# Mutating a minibinder against a DUF4142 protein

The target is a DUF4142 domain-containing protein from Cytophagales.

Target sequence: MKKLKLLLMLTAGMFVAVSCNDDDDDNVGTMVPEADRMFVTNAADGGMFEVKAGEMAVAKGDTAGTGMVMGSDTMSIKSFGQMMITDHTKANNELKGIADPKKVEIPATLSAVKQKMLDSLNTASGAAFNMMYVRMMVASHKETVSLFEKQSNTGQDAELKSWASQKLPTLRHHLEMAEMMHDKM

Starting binder: MSEEEKAEILRERLIRAIKEYMEENPDADEIDRKFLKILLKLLESDPGPGAINFVEQFLKDFLEEKKKEA

A model of the two together, with the target as the first chain:
Amino acid sequence: MKKLKLLLMLTAGMFVAVSCNDDDDDNVGTMVPEADRMFVTNAADGGMFEVKAGEMAVAKGDTAGTGMVMGSDTMSIKSFGQMMITDHTKANNELKGIADPKKVEIPATLSAVKQKMLDSLNTASGAAFNMMYVRMMVASHKETVSLFEKQSNTGQDAELKSWASQKLPTLRHHLEMAEMMHDKM
Amino acid sequence: MSEEEKAEILRERLIRAIKEYMEENPDADEIDRKFLKILLKLLESDPGPGAINFVEQFLKDFLEEKKKEA
Repeated sequence: MKKLKLLLMLTAGMFVAVSCNDDDDDNVGTMVPEADRMFVTNAADGGMFEVKAGEMAVAKGDTAGTGMVMGSDTMSIKSFGQMMITDHTKANNELKGIADPKKVEIPATLSAVKQKMLDSLNTASGAAFNMMYVRMMVASHKETVSLFEKQSNTGQDAELKSWASQKLPTLRHHLEMAEMMHDKM
Repeated sequence: MSEEEKAEILRERLIRAIKEYMEENPDADEIDRKFLKILLKLLESDPGPGAINFVEQFLKDFLEEKKKEA
């Protein structure tokens, strides 16, 4: 199928290679290694995205469109959004508590890509909002789980490595819930 | 080829893929069509390499989802 050929070609790893800083990685980083600093930046960006998207879900998520109620064996868009706000705000604060003493900068604003995704999400309403939100949560949590797995396995800073490992069960649970919500839609 | 040129080629291919999917699937679910139109609008705003790569991931997941349903 033409769509599958195009998708296969688009998975070329050249964009992944751009994520590596190839030029002067041997600077005298006597504090936190560059890879660990990149983890902090990417984890903070993802966490801010999850909180802001969750705020949209609380505000715009339509319980009528899902048919789900709080307190059953199902999850509503609004209640999932609240969970994202709660859990990721806590995680963001924990990360800040680790990064600040190490003098590792946390971005003050979302990356351009995450902001554009939020802007796009905000254009949707009703059942379309619910589906777009859930698809974004699945994709974002796959990305975050992969990021935290890499840090947990290969991180050099012991505290950031341990923290990434500690957060993985919760992040995997979030992904599982998002996938279950997606499957019921 | 520069990174900017590679990103532009990717953007154009993603735009084409979405449009072809919608042409080939005129009876696609309305929510799916809305999702694809949101991705298309994002790509058409010339969003830069990072956003283009993120849209690629969404489209890949979407197509795999539809392949499983077939």

All structures and changes in binding described here are computed predictions, not measurements.

## 1. I38V, F54T, F58W

Binder I38 rests on target S120 and M132, F54 on target K114, M117 and E143, and F58 on target M117, M136 and A139. The mutant is a poorer predicted binder, so the starting design remains the incumbent. It cannot be placed reliably on the target, leaving the cause open.

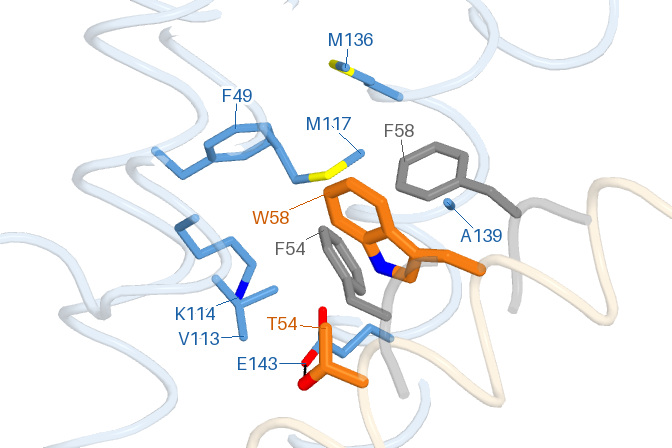
F58W and F54T near target K114, M117 and A139, with old side chains gray, new ones orange and target residues blue. Here and below, any dashes link polar atoms that lie close in one sampled model; the text counts only contacts that most of the models share.

## 2. I31P, F35L

Both sit in binder helix 2, where I31 touches target A127, A128 and M131, and F35 lies against target R135. The modelled interface deteriorates. No dependable pose emerges; proline, which lacks a backbone NH, may disturb the helix.

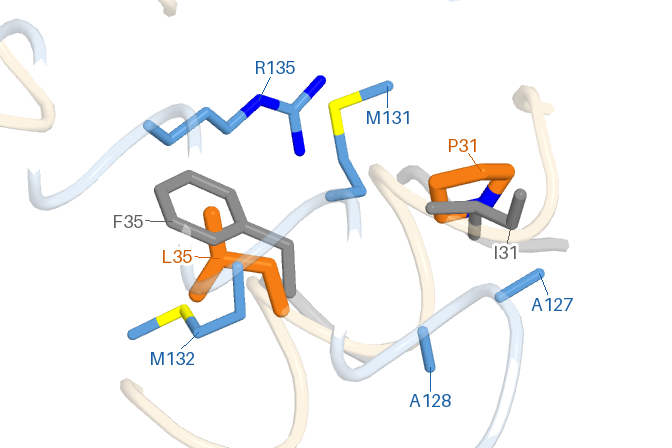
I31P and F35L, overlaid on the earlier pose, near target A128, M131 and R135.

## 3. P47A, E56D

The binder's loop residue P47 grazes target K116, while E56 in helix 3 has no lasting partner. This pair gives a poorer predicted binder. Its placement is uncertain, and the contacts offer no explanation.

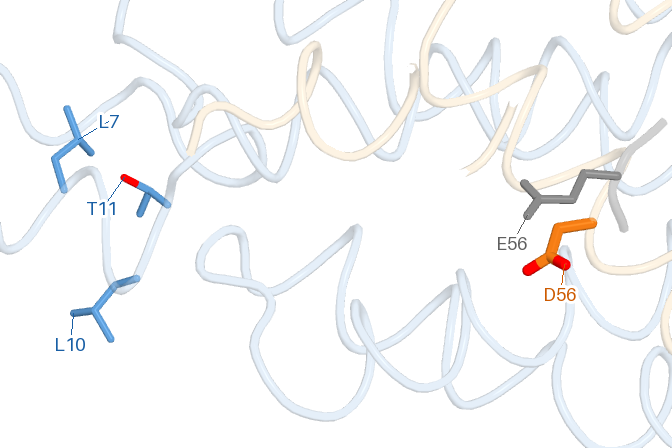
E56D with target L7, L10 and T11.

## 4. L10V, I31M, F54M

Binder L10 in helix 1 makes no consistent target contact, whereas I31 meets target A127, A128 and M131, and F54 meets target K114, M117 and E143. The modelled interface deteriorates sharply. Without a trustworthy pose, no one mutation can be blamed.

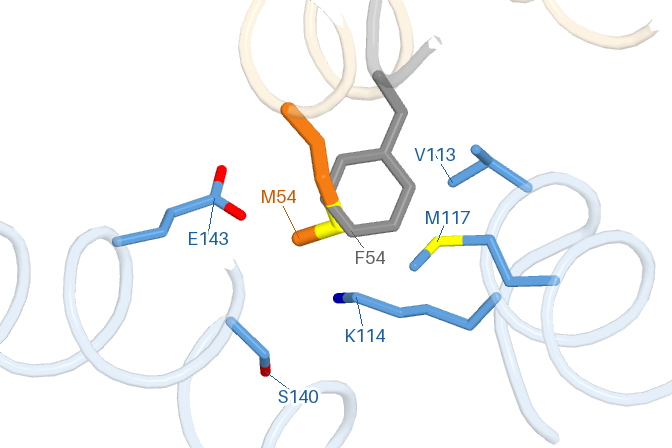
F54M near target K114, M117 and E143.

## 5. F35Y, D46E

Binder F35 leans on target R135, and D46 in the loop has no regular partner. The mutant is a far better predicted binder and becomes the incumbent.

The pose shifts, and Y35 stays against R135. E46 now packs on target A112, V113 and K116, forming a salt bridge with the lysine. Glutamate's extra methylene plausibly supplies the reach, though the tyrosine may also contribute.

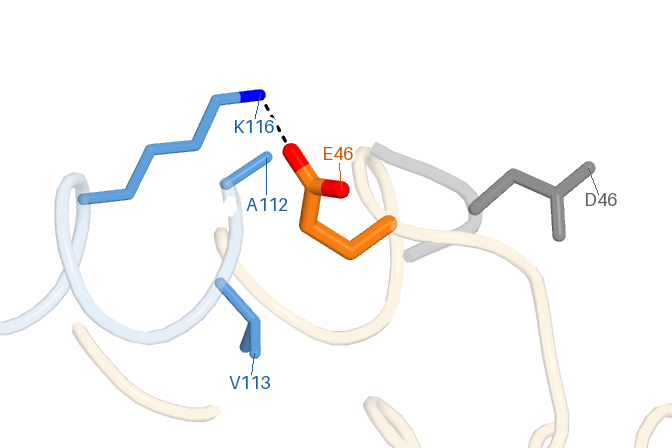
D46E near target A112, V113 and K116, with the old binder overlaid on the new pose.

## 6. I38Q, G50Y

Binder I38 covers target S120 and M132; G50 in helix 3 has no stable contact. The modelled interface deteriorates badly.

Y50 touches target N42 and hydrogen-bonds to target K114 and E143, but Q38 loses M132 and binder E46 loses its packing. A polar amide may suit the methionine-rich surface poorly.

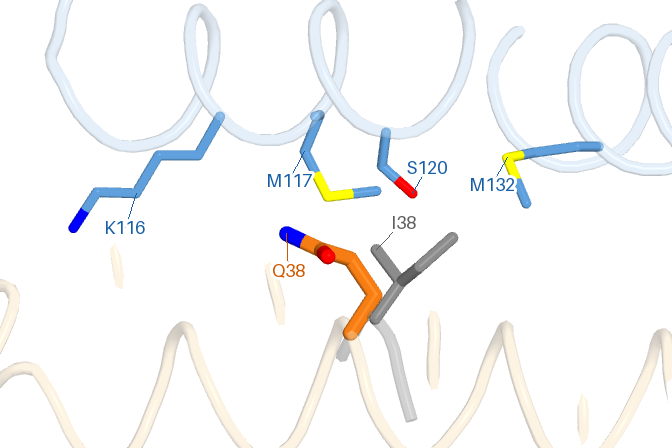
I38Q among target K116, M117, S120 and M132.

## 7. L42I, E65K

Binder L42 nestles against target V113, K116 and M117. E65, in helix 3, forms a salt bridge with target R135 and a hydrogen bond with target H182. The result is a much poorer predicted binder.

I42 keeps the leucine's partners, while K65 still reaches H182 but loses the bridge. Reversing the charge beside an arginine is the likelier cause.

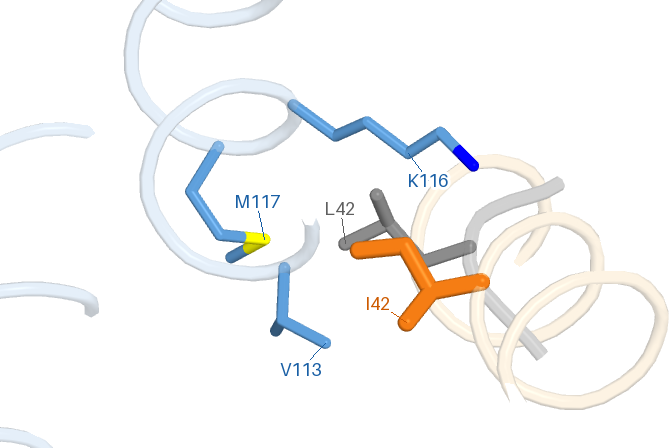
L42I against target V113, K116 and M117.

## 8. E46A, E65T

These binder glutamates pair with target K116 and R135, respectively. With both replaced, the modelled interface deteriorates greatly.

A46 has no steady contact, and T65 merely rests on target H182. The lost salt bridges probably matter, although their shares cannot be separated.

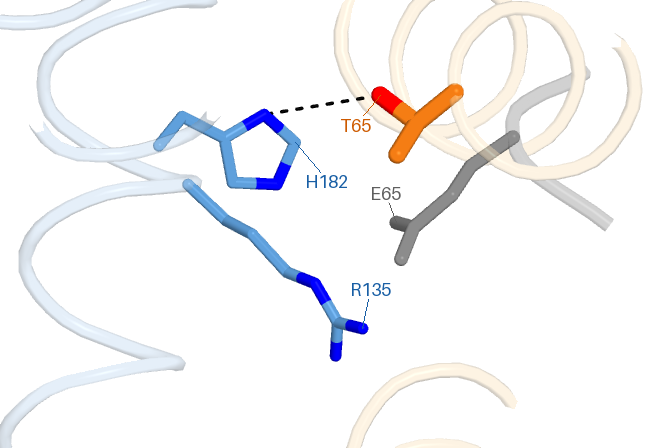
E65T beside target R135 and H182.

## 9. S45E, G50Y, F54T

Binder S45 hydrogen-bonds to target K116, G50 has no regular partner, and F54 contacts target F49, V113 and K114. This mutant is a better predicted binder, and all three mutations carry forward.

E45 forms a salt bridge with K116. Y50 packs on target N42, D45 and V113 and hydrogen-bonds to D45 and K114, while T54 hydrogen-bonds to target E143. G50Y and F54T each appeared earlier in unsuccessful mutants, so context seems important: perhaps the smaller threonine accommodates the tyrosine one turn away.

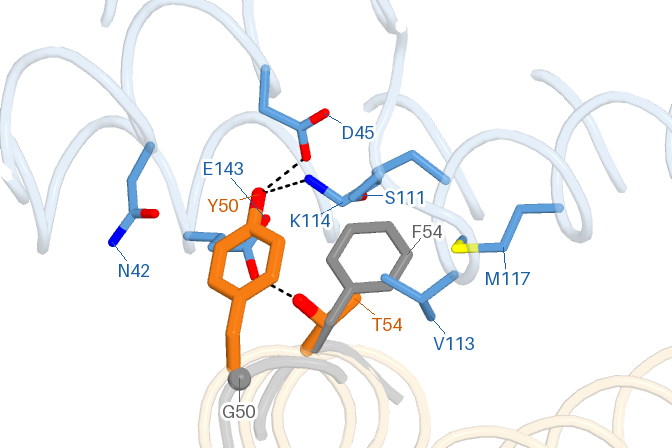
F54T and G50Y near target N42, D45, K114 and E143.

## 10. L42Y, E46M, D61F

Binder L42 touches target V113, K116 and M117, and E46 pairs with K116. D61 bonds to the backbone of target A139 and forms a salt bridge with target K142. The modelled interface deteriorates severely.

Y42 gains target A112 but leaves M117, M46 loses steady contact, and F61 turns toward target R135, V138 and H182. The new packing apparently cannot replace the charge pairs.

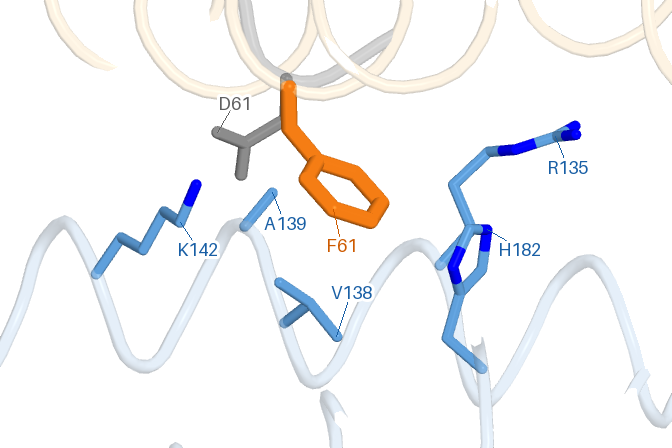
D61F near target R135, V138, K142 and H182, with the old binder overlaid on the new pose.

## 11. I31V, Q57I

Binder I31 lies on target A128 and M131, and Q57 in helix 3 on target A139 and K142. The modelled interface improves, making this mutant the incumbent.

V31 adds target M132, as does binder Y35, while binder I38 moves from M132 to target K116 and M117. I57 packs along target K142 and E143. Valine may let helix 2 settle differently, and isoleucine may suit those charged residues' nonpolar stems; neither is tested alone.

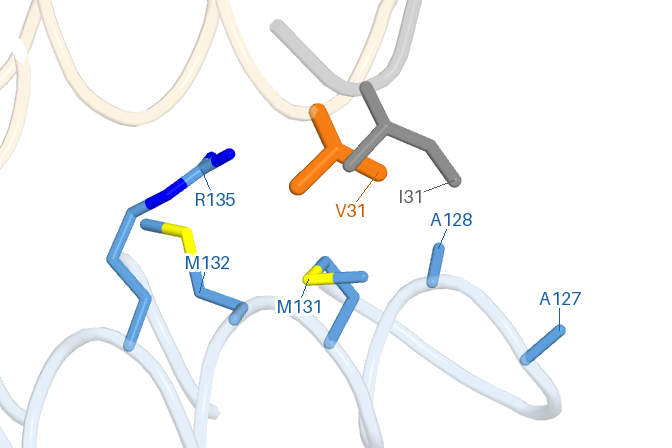
I31V near target A128, M131 and M132.

## 12. T54K, I57F, F58W

In binder helix 3, T54 hydrogen-bonds to target E143, I57 touches target K142 and E143, and F58 sits on target M117, A139 and S140. The mutant is a far poorer predicted binder.

K54 gains a salt bridge to E143 and F57 keeps its partners, but W58 loses S140, and binder Y50 stops packing on target N42 and D45. Enlarging three neighbours together may crowd this face.

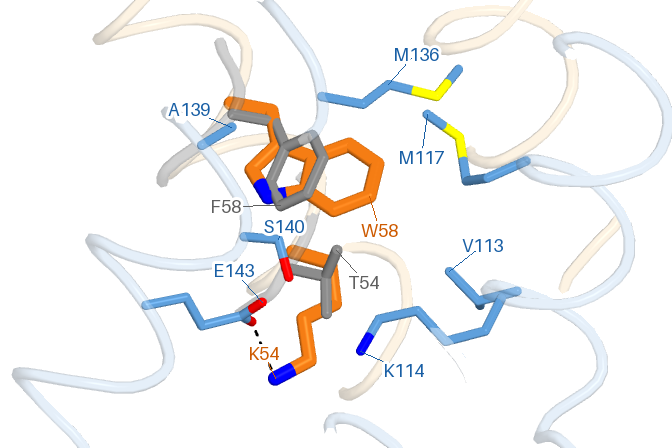
F58W and T54K near target M117, A139, S140 and E143.

## 13. V31L, T54N

Binder V31 contacts target A128, M131 and M132; T54 packs on target V113 and E143. Here the modelled interface deteriorates markedly.

The pose shifts, and L31 retains only A128. N54 hydrogen-bonds to target K114 and E143 but loses threonine's packing. Compact, beta-branched side chains may fit these sites more snugly.

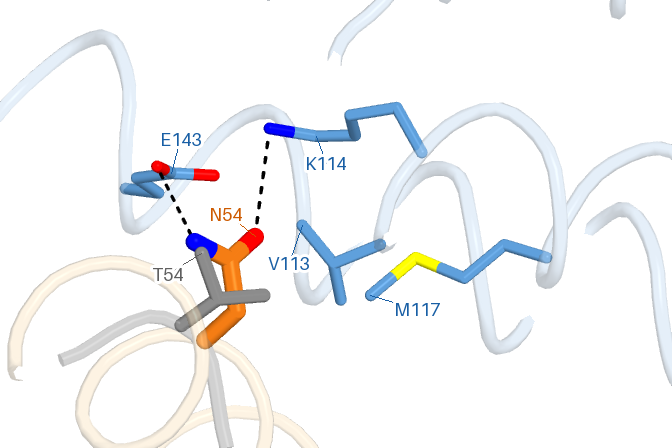
T54N near target V113, K114 and E143.

## 14. L42I, F58Y

Binder L42 meets target V113, K116 and M117, and F58 meets target M117, A139 and S140. The modelled interface is essentially unchanged, and the incumbent stays.

Both replacements keep the same partners, suggesting tolerance for conservative swaps. This also strengthens the case against E65K in mutant 7.

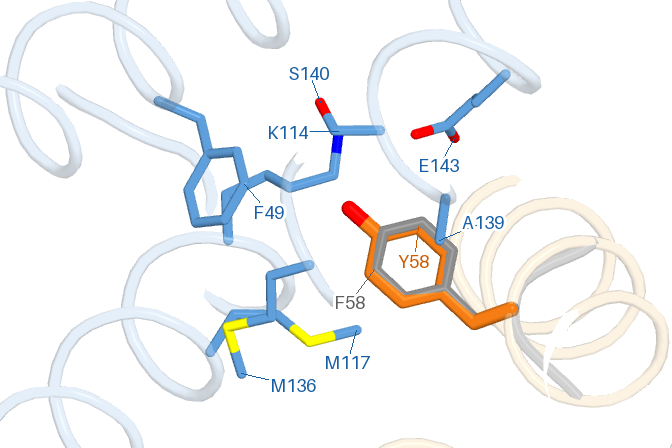
F58Y near target M117, A139 and S140, with the old binder overlaid on the new pose.

## 15. Y35D, L42P

In binder helix 2, Y35 spans target M132, R135 and M136, while L42 covers target V113, K116 and M117. The mutant is a much poorer predicted binder. No credible pose results; losing the ring and inserting a helix-breaking proline could each contribute.

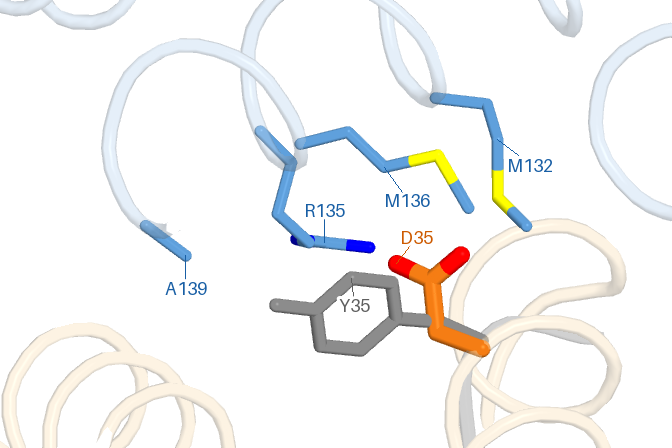
Y35D, overlaid on the earlier pose, near target M132, R135 and M136.

## What the target favors

The best design is mutant 11, a far better predicted binder than the start, with a confidently modelled interface. It carries I31V, F35Y, S45E, D46E, G50Y, F54T and Q57I.

Final binder: MSEEEKAEILRERLIRAIKEYMEENPDADEVDRKYLKILLKLLEEEPGPYAINTVEIFLKDFLEEKKKEA

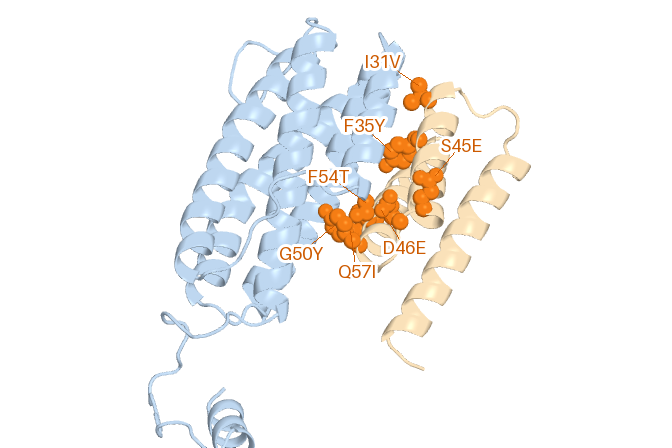
The final complex, with the target pale blue, the binder pale orange and side chains that differ from the start as orange spheres.

The predictions favor a nonpolar centre on binder helices 2 and 3: valine at 31, tyrosine at 35, isoleucine at 38, leucine or isoleucine at 42, and phenylalanine or tyrosine at 58. Together these cover the target's M117, M131, M132 and M136.

Around that centre, they favor acidic binder residues: E45 and E46 for target K116, D32 and E65 for target R135, and D61 and E64 for target K142. Binder Y50 and T54 add hydrogen bonds to target D45 and E143, with I57 packing alongside.

The predictions disfavor removing the acids at binder positions 46, 61 and 65, placing proline in helix 2, making 38 polar, or enlarging 54, 57 and 58 together. Because every mutant combines mutations, these preferences for individual positions remain inferences.